Scientist: This site mixes exposed hydrophobic side chains with charged ones, so a binder has to cover a greasy patch while finding partners for the acids and bases around it. The target is a bacterial HPt domain-containing protein, possibly just one domain of it, and the binder is an 80-residue minibinder.

Target sequence: MLNWDYLNEISGGDSEFIAELLNDFLNSAPALLAQIEQAIARDDAAALTRAAHTLKGSARSIGAESLAEYALALEQLGKSGQLANAPEAWQSLSEQWTQLQRYLDAHLQRNAA

Starting binder sequence: SREDKIKAFIREKIDDSPPLSKDKPENKAIFVTRVKAQVNVYVDELYDELGVDDEDDDLDEVDERIADLVEEVVDEIYSQ

Colleague: The structures and outcomes here all come from a structural model, so they are plausible predictions that no measurement has checked. The binder's second helix supplies most of the interface, with help from the following loop and third helix.

Scientist: The first round is p.Ser17Asp, in a binder loop. What happens?

Colleague: It is predicted to boost binding and becomes the baseline. Serine only grazes target Phe17, whereas aspartate rests against it. That closer fit may outweigh the like charge of nearby target Glu20 and the loss of binder Val41's backbone hydrogen bond to target Ser28.

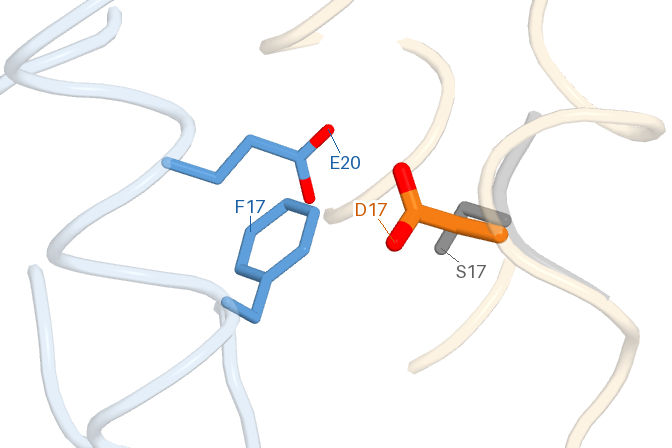
The p.Ser17Asp change, with the old side chain gray, the new one orange, and target Phe17 and Glu20 blue. Each close-up shows one of several predicted models, with close polar atoms joined by dashes; only those that persist from model to model count as bonds in the text.

Scientist: What about p.Asp17Tyr at the same spot?

Colleague: That ranks worse, so Asp17 stays. Tyrosine lies against target Phe17 and Glu20 without the charge repulsion, but binder Ile30, Thr33 and Arg34 lose contacts with target Gly12, Ile10 and Asp14, respectively. The ring may be accommodated at the second helix's expense.

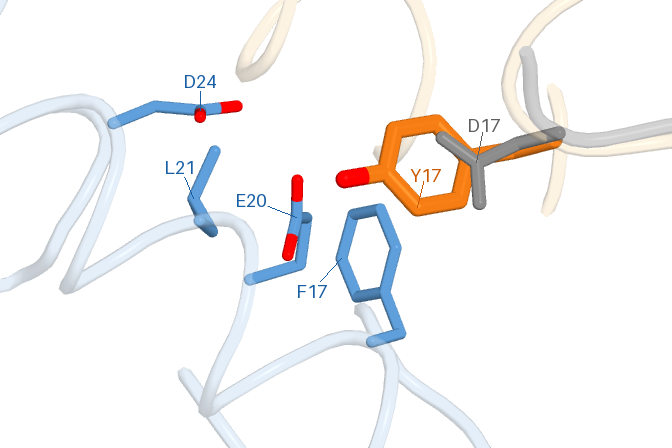
The p.Asp17Tyr change beside target Phe17, Glu20, Leu21 and Asp24.

Scientist: How does p.Arg34Trp, on the second helix, fare?

Colleague: Computed binding goes down sharply. Arginine lies along target Ser11, Asp14 and Phe17, donating a hydrogen bond to the Ser11 backbone and forming a salt bridge with Asp14. Tryptophan covers target Phe17 and Leu21 but supplies neither polar link, which probably explains the drop. Arg34 remains.

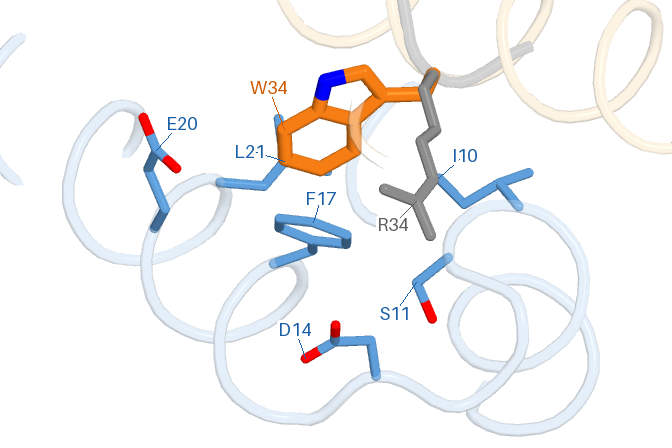
The p.Arg34Trp change among target Ser11, Asp14, Phe17 and Leu21.

Scientist: And p.Tyr47His on the second helix with p.Leu59Phe on the third?

Colleague: The pair ranks far worse and is dropped. Tyrosine leans on target Arg50 and His53, while the smaller histidine just brushes target Thr54. Phenylalanine keeps leucine's contact with His53 and adds Arg50, but binder Ile30, Thr33 and Arg34 lose contacts farther away. Neither change can be blamed alone.

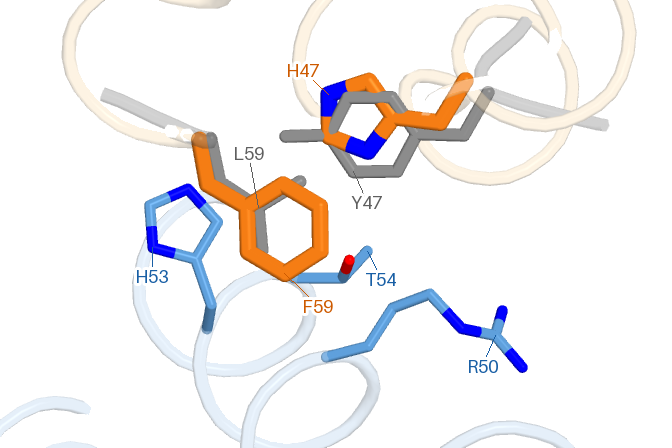
The p.Tyr47His and p.Leu59Phe changes near target Arg50, His53 and Thr54.

Scientist: What comes of p.Thr33Asn on the second helix plus p.Val62Ile on the third?

Colleague: Together they are expected to help, and both join the baseline. Asparagine still touches target Ile10 but lacks threonine's hydrogen bond to its backbone. Neither side chain at binder position 62 holds a lasting target contact. Elsewhere, binder Val41 regains its bond to target Ser28, and binder Asp54 meets target Arg50. The benefit may be indirect, and its source is unresolved.

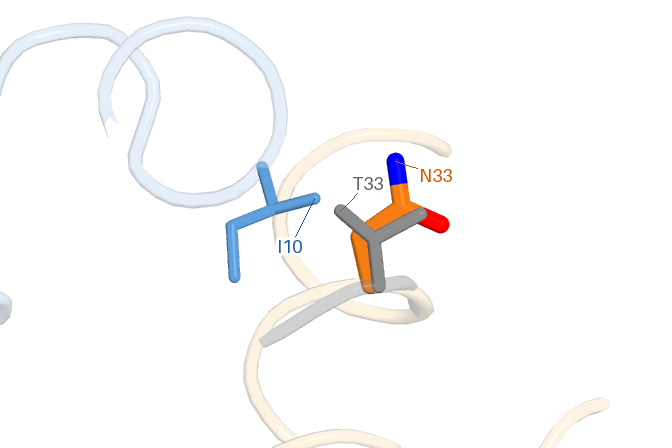
The p.Thr33Asn change next to target Ile10.

Scientist: Suppose the second helix takes p.Asn33Trp and p.Asp44His?

Colleague: They are predicted to diminish binding, and neither is kept. Tryptophan extends from target Ile10 to Glu9. Aspartate, however, nestles against target Leu32 and Thr54, hydrogen-bonds to Gln35, and holds Arg50 through a salt bridge and a backbone hydrogen bond. Histidine only skims that area, and binder Tyr47 leaves Arg50. Losing this network is a plausible cause, though tryptophan may contribute.

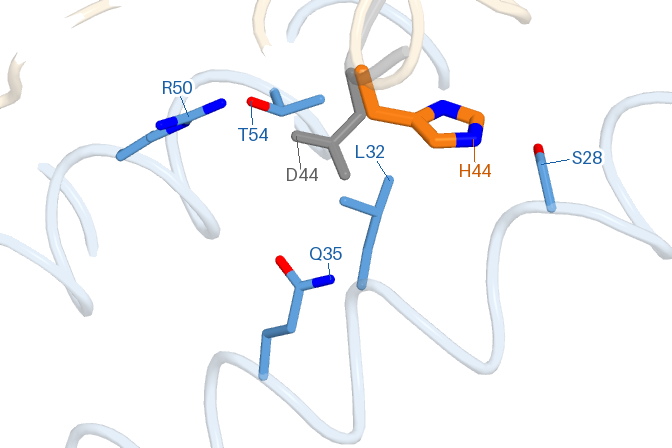
The p.Asp44His change with target Ser28, Leu32, Gln35, Arg50 and Thr54.

Scientist: What does p.Asp44Leu do by itself?

Colleague: It ranks worse, leaving Asp44 in place. Leucine touches target Leu32 and Gln35, but its hydrocarbon side chain cannot reproduce aspartate's polar bonds. Binder Tyr47 again parts from target Arg50, suggesting that the carboxylate helps position that arginine.

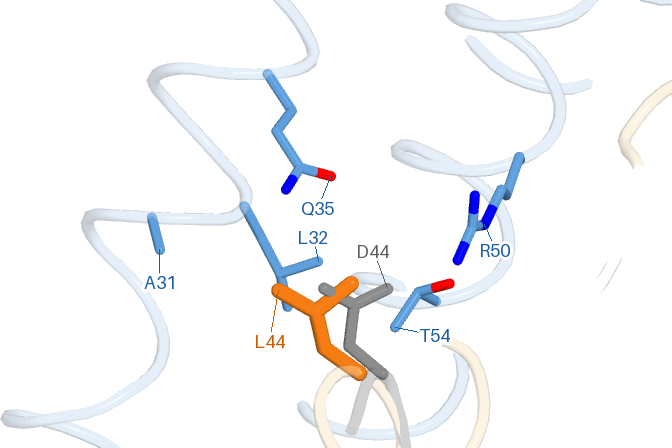
The p.Asp44Leu change beside target Leu32, Gln35, Arg50 and Thr54.

Scientist: How about p.Arg34Lys with p.Tyr47Thr?

Colleague: That combination is expected to hurt badly, so the baseline stands. Lysine preserves the salt bridge to target Asp14 but misses arginine's bond to the Ser11 backbone. Threonine gives up tyrosine's contacts, here with target Arg50 and Thr54, and binder Asp44 also loses Thr54. Either shorter side chain could be responsible.

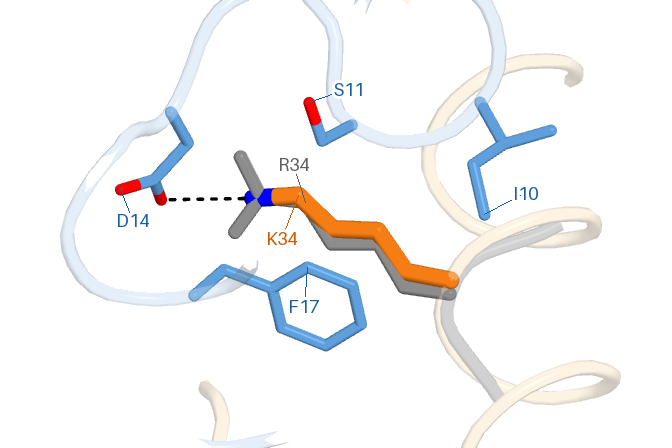
The p.Arg34Lys change near target Ile10, Ser11, Asp14 and Phe17.

Scientist: Back in the binder loop, what follows from p.Asp17Pro?

Colleague: Computed binding goes down, and aspartate is retained. In this baseline it merely sits near the like charge of target Glu20, and proline makes no persistent contact, so the contacts don't explain the result. Proline might restrict the loop's shape unfavorably.

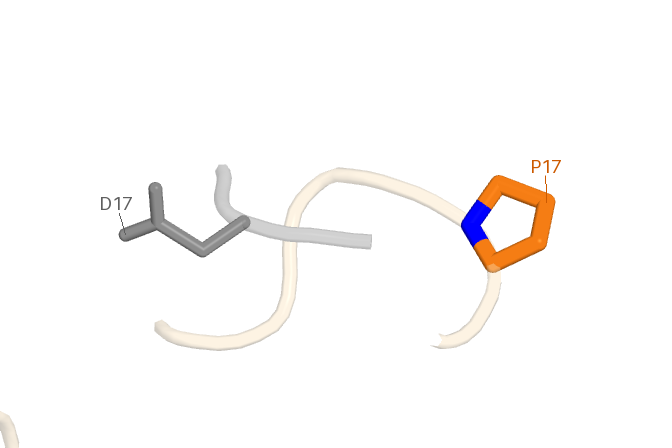
The p.Asp17Pro change, with the old binder overlaid on the new pose and no target residue close enough to draw.

Scientist: Where does p.Arg34Tyr land?

Colleague: It ranks far worse and is set aside. Tyrosine keeps target Phe17 and hydrogen-bonds to Glu20, but abandons Ser11 and Asp14. Binder Gln38 trades target Phe17 for a bond to Asp24, and binder Val41 loses target Leu21. The new bonds apparently cannot replace arginine's.

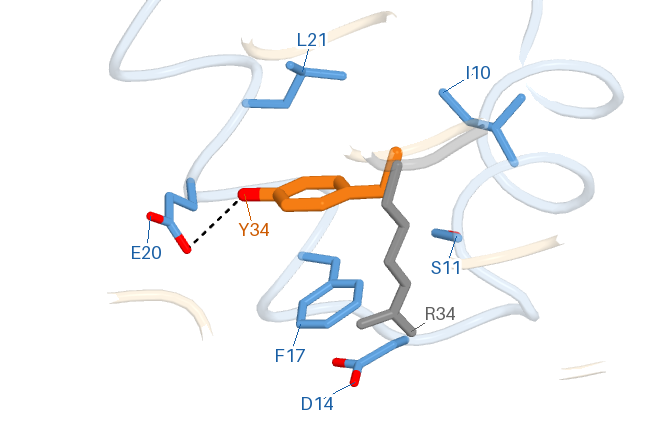
The p.Arg34Tyr change among target Ser11, Asp14, Phe17 and Glu20.

Scientist: One helical turn along, what about p.Ala37Tyr?

Colleague: It is predicted to diminish binding greatly, so Ala37 stays. Alanine's methyl group fits against target Leu21. Tyrosine instead reaches target Ile10 and Ser61 and hydrogen-bonds to Tyr6, while binder Gln38 loses target Phe17. Despite the added contacts, its bulk may keep the helix from seating well.

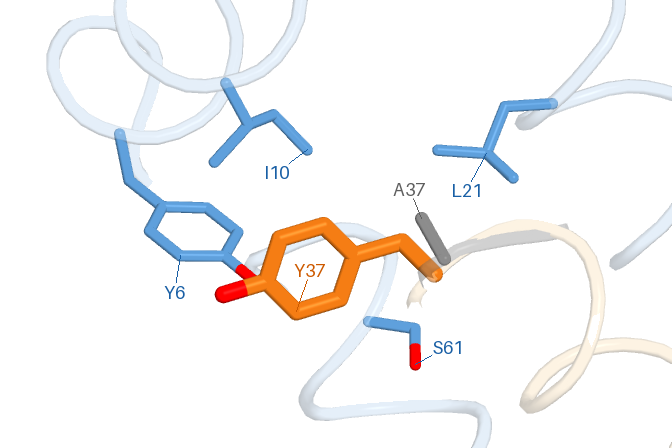
The p.Ala37Tyr change with target Tyr6, Ile10, Leu21 and Ser61.

Scientist: And p.Leu59Gln on the third helix?

Colleague: It is expected to hurt and is not adopted. Like leucine, glutamine rests on target Arg50 and His53, and it adds hydrogen bonds to the Arg50 backbone and target Thr54. Contacts alone don't account for the decline. Perhaps those bonds fail to repay the cost of stripping water from the amide.

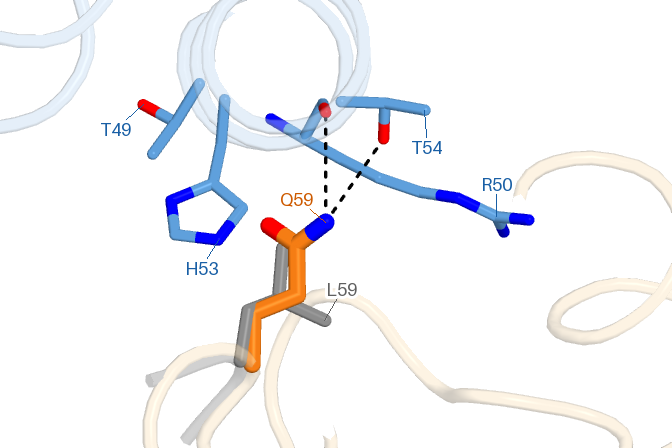
The p.Leu59Gln change beside target Thr49, Arg50, His53 and Thr54.

Scientist: What if p.Leu59Asn comes with p.Val52Gln, in the preceding loop?

Colleague: Computed binding goes down steeply, and both are discarded. Binder position 52 hardly reaches target Arg50 either way. Asparagine keeps target His53 but loses leucine's contact with Arg50, which also loses its salt bridge to binder Asp44 and its contact with binder Tyr47. The whole cluster seems to loosen, although this round cannot separate the changes.

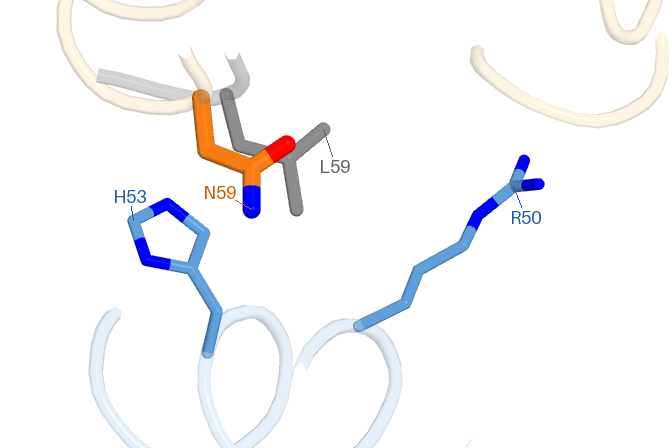
The p.Leu59Asn change near target Arg50 and His53.

Scientist: On the second helix, how do p.Arg34Phe and p.Asn40Ala do?

Colleague: They rank worse, and the baseline holds. Of arginine's partners, phenylalanine retains only target Phe17. Alanine forfeits asparagine's hydrogen bond to target Ser61 and sits loosely by Gly57, Ser58 and Ser61. Both remove polar links, so either could contribute.

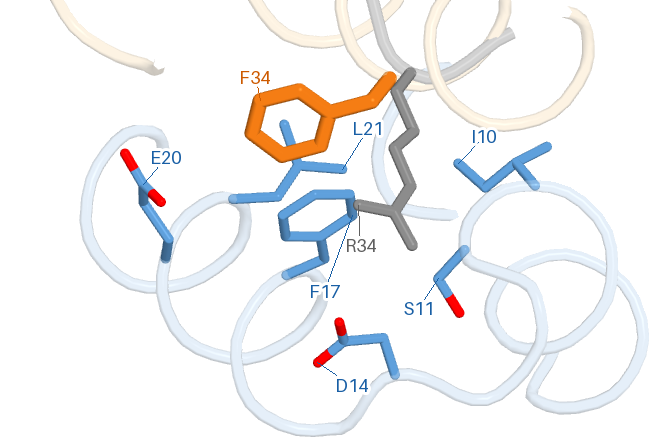
The p.Arg34Phe change with target Ser11, Asp14, Phe17 and Leu21.

Scientist: What is the effect of p.Asn40Tyr?

Colleague: Computed binding is about level, and Asn40 is kept. The bond to target Ser61 gives way to contact with target Gly57 and a hydrogen bond from the binder backbone to target Ser58. It looks like an even trade.

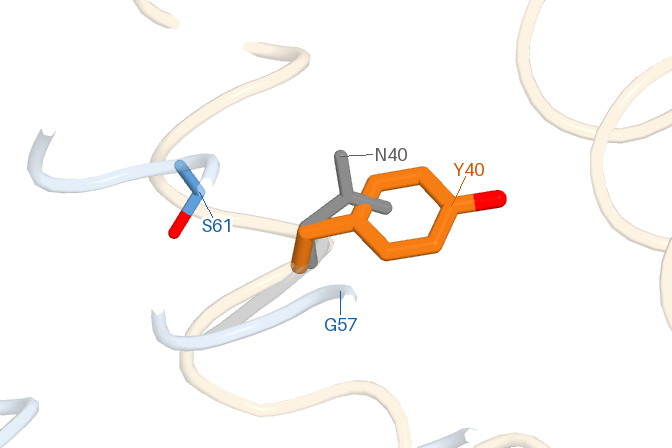
The p.Asn40Tyr change beside target Gly57 and Ser61.

Scientist: And p.Asp54Ala, in the loop after the second helix?

Colleague: It is predicted to boost binding and enters the baseline. Aspartate touches target Ala46 and forms a salt bridge with Arg50, whereas alanine settles against target Ala46 and Thr49. Binder Val52 gains a backbone hydrogen bond to Arg50, and binder Glu55 meets Ala46. A small neutral residue may let the loop lie closer, while binder Asp44 and Asp48 still pair with the arginine.

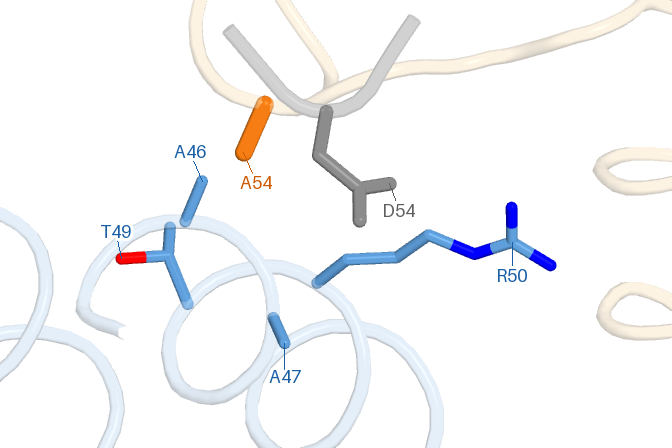
The p.Asp54Ala change near target Ala46, Ala47, Thr49 and Arg50.

Scientist: Which design is best overall?

Colleague: The one carrying p.Ser17Asp, p.Thr33Asn, p.Asp54Ala and p.Val62Ile. It ranks far better than the start, and its interface is predicted with confidence.

Final binder sequence: SREDKIKAFIREKIDDDPPLSKDKPENKAIFVNRVKAQVNVYVDELYDELGVDAEDDDLDEIDERIADLVEEVVDEIYSQ

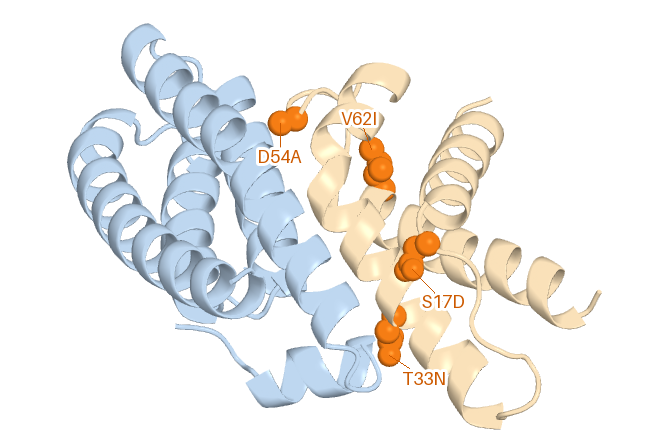
The whole final complex, with the target pale blue, the binder pale orange, and side chains that differ from the start as orange spheres.

Scientist: So what does this target want from a binder?

Colleague: The predictions favor a helix with a charged anchor on either side of a snug hydrophobic center. Binder Arg34 serves target Ser11, Asp14 and Phe17, while binder Asp44 engages target Gln35 and Arg50. Between them, the binder's small Ala37 and its Val41 cover target Leu21. Around target Arg50 and His53, the binder is best served by hydrophobic Leu59 and apparently by aromatic Tyr47, though Tyr47 is never changed alone. In the binder's loops, aspartate is preferred at 17 and alanine at 54, while helical position 40 accepts asparagine or tyrosine.

The predictions argue against aromatics at binder position 34, bulk at 37, losing the acid at 44, amides at 59, and tyrosine or proline at 17. They favor preserving the anchors and the close fit between them over simply adding hydrogen bonds.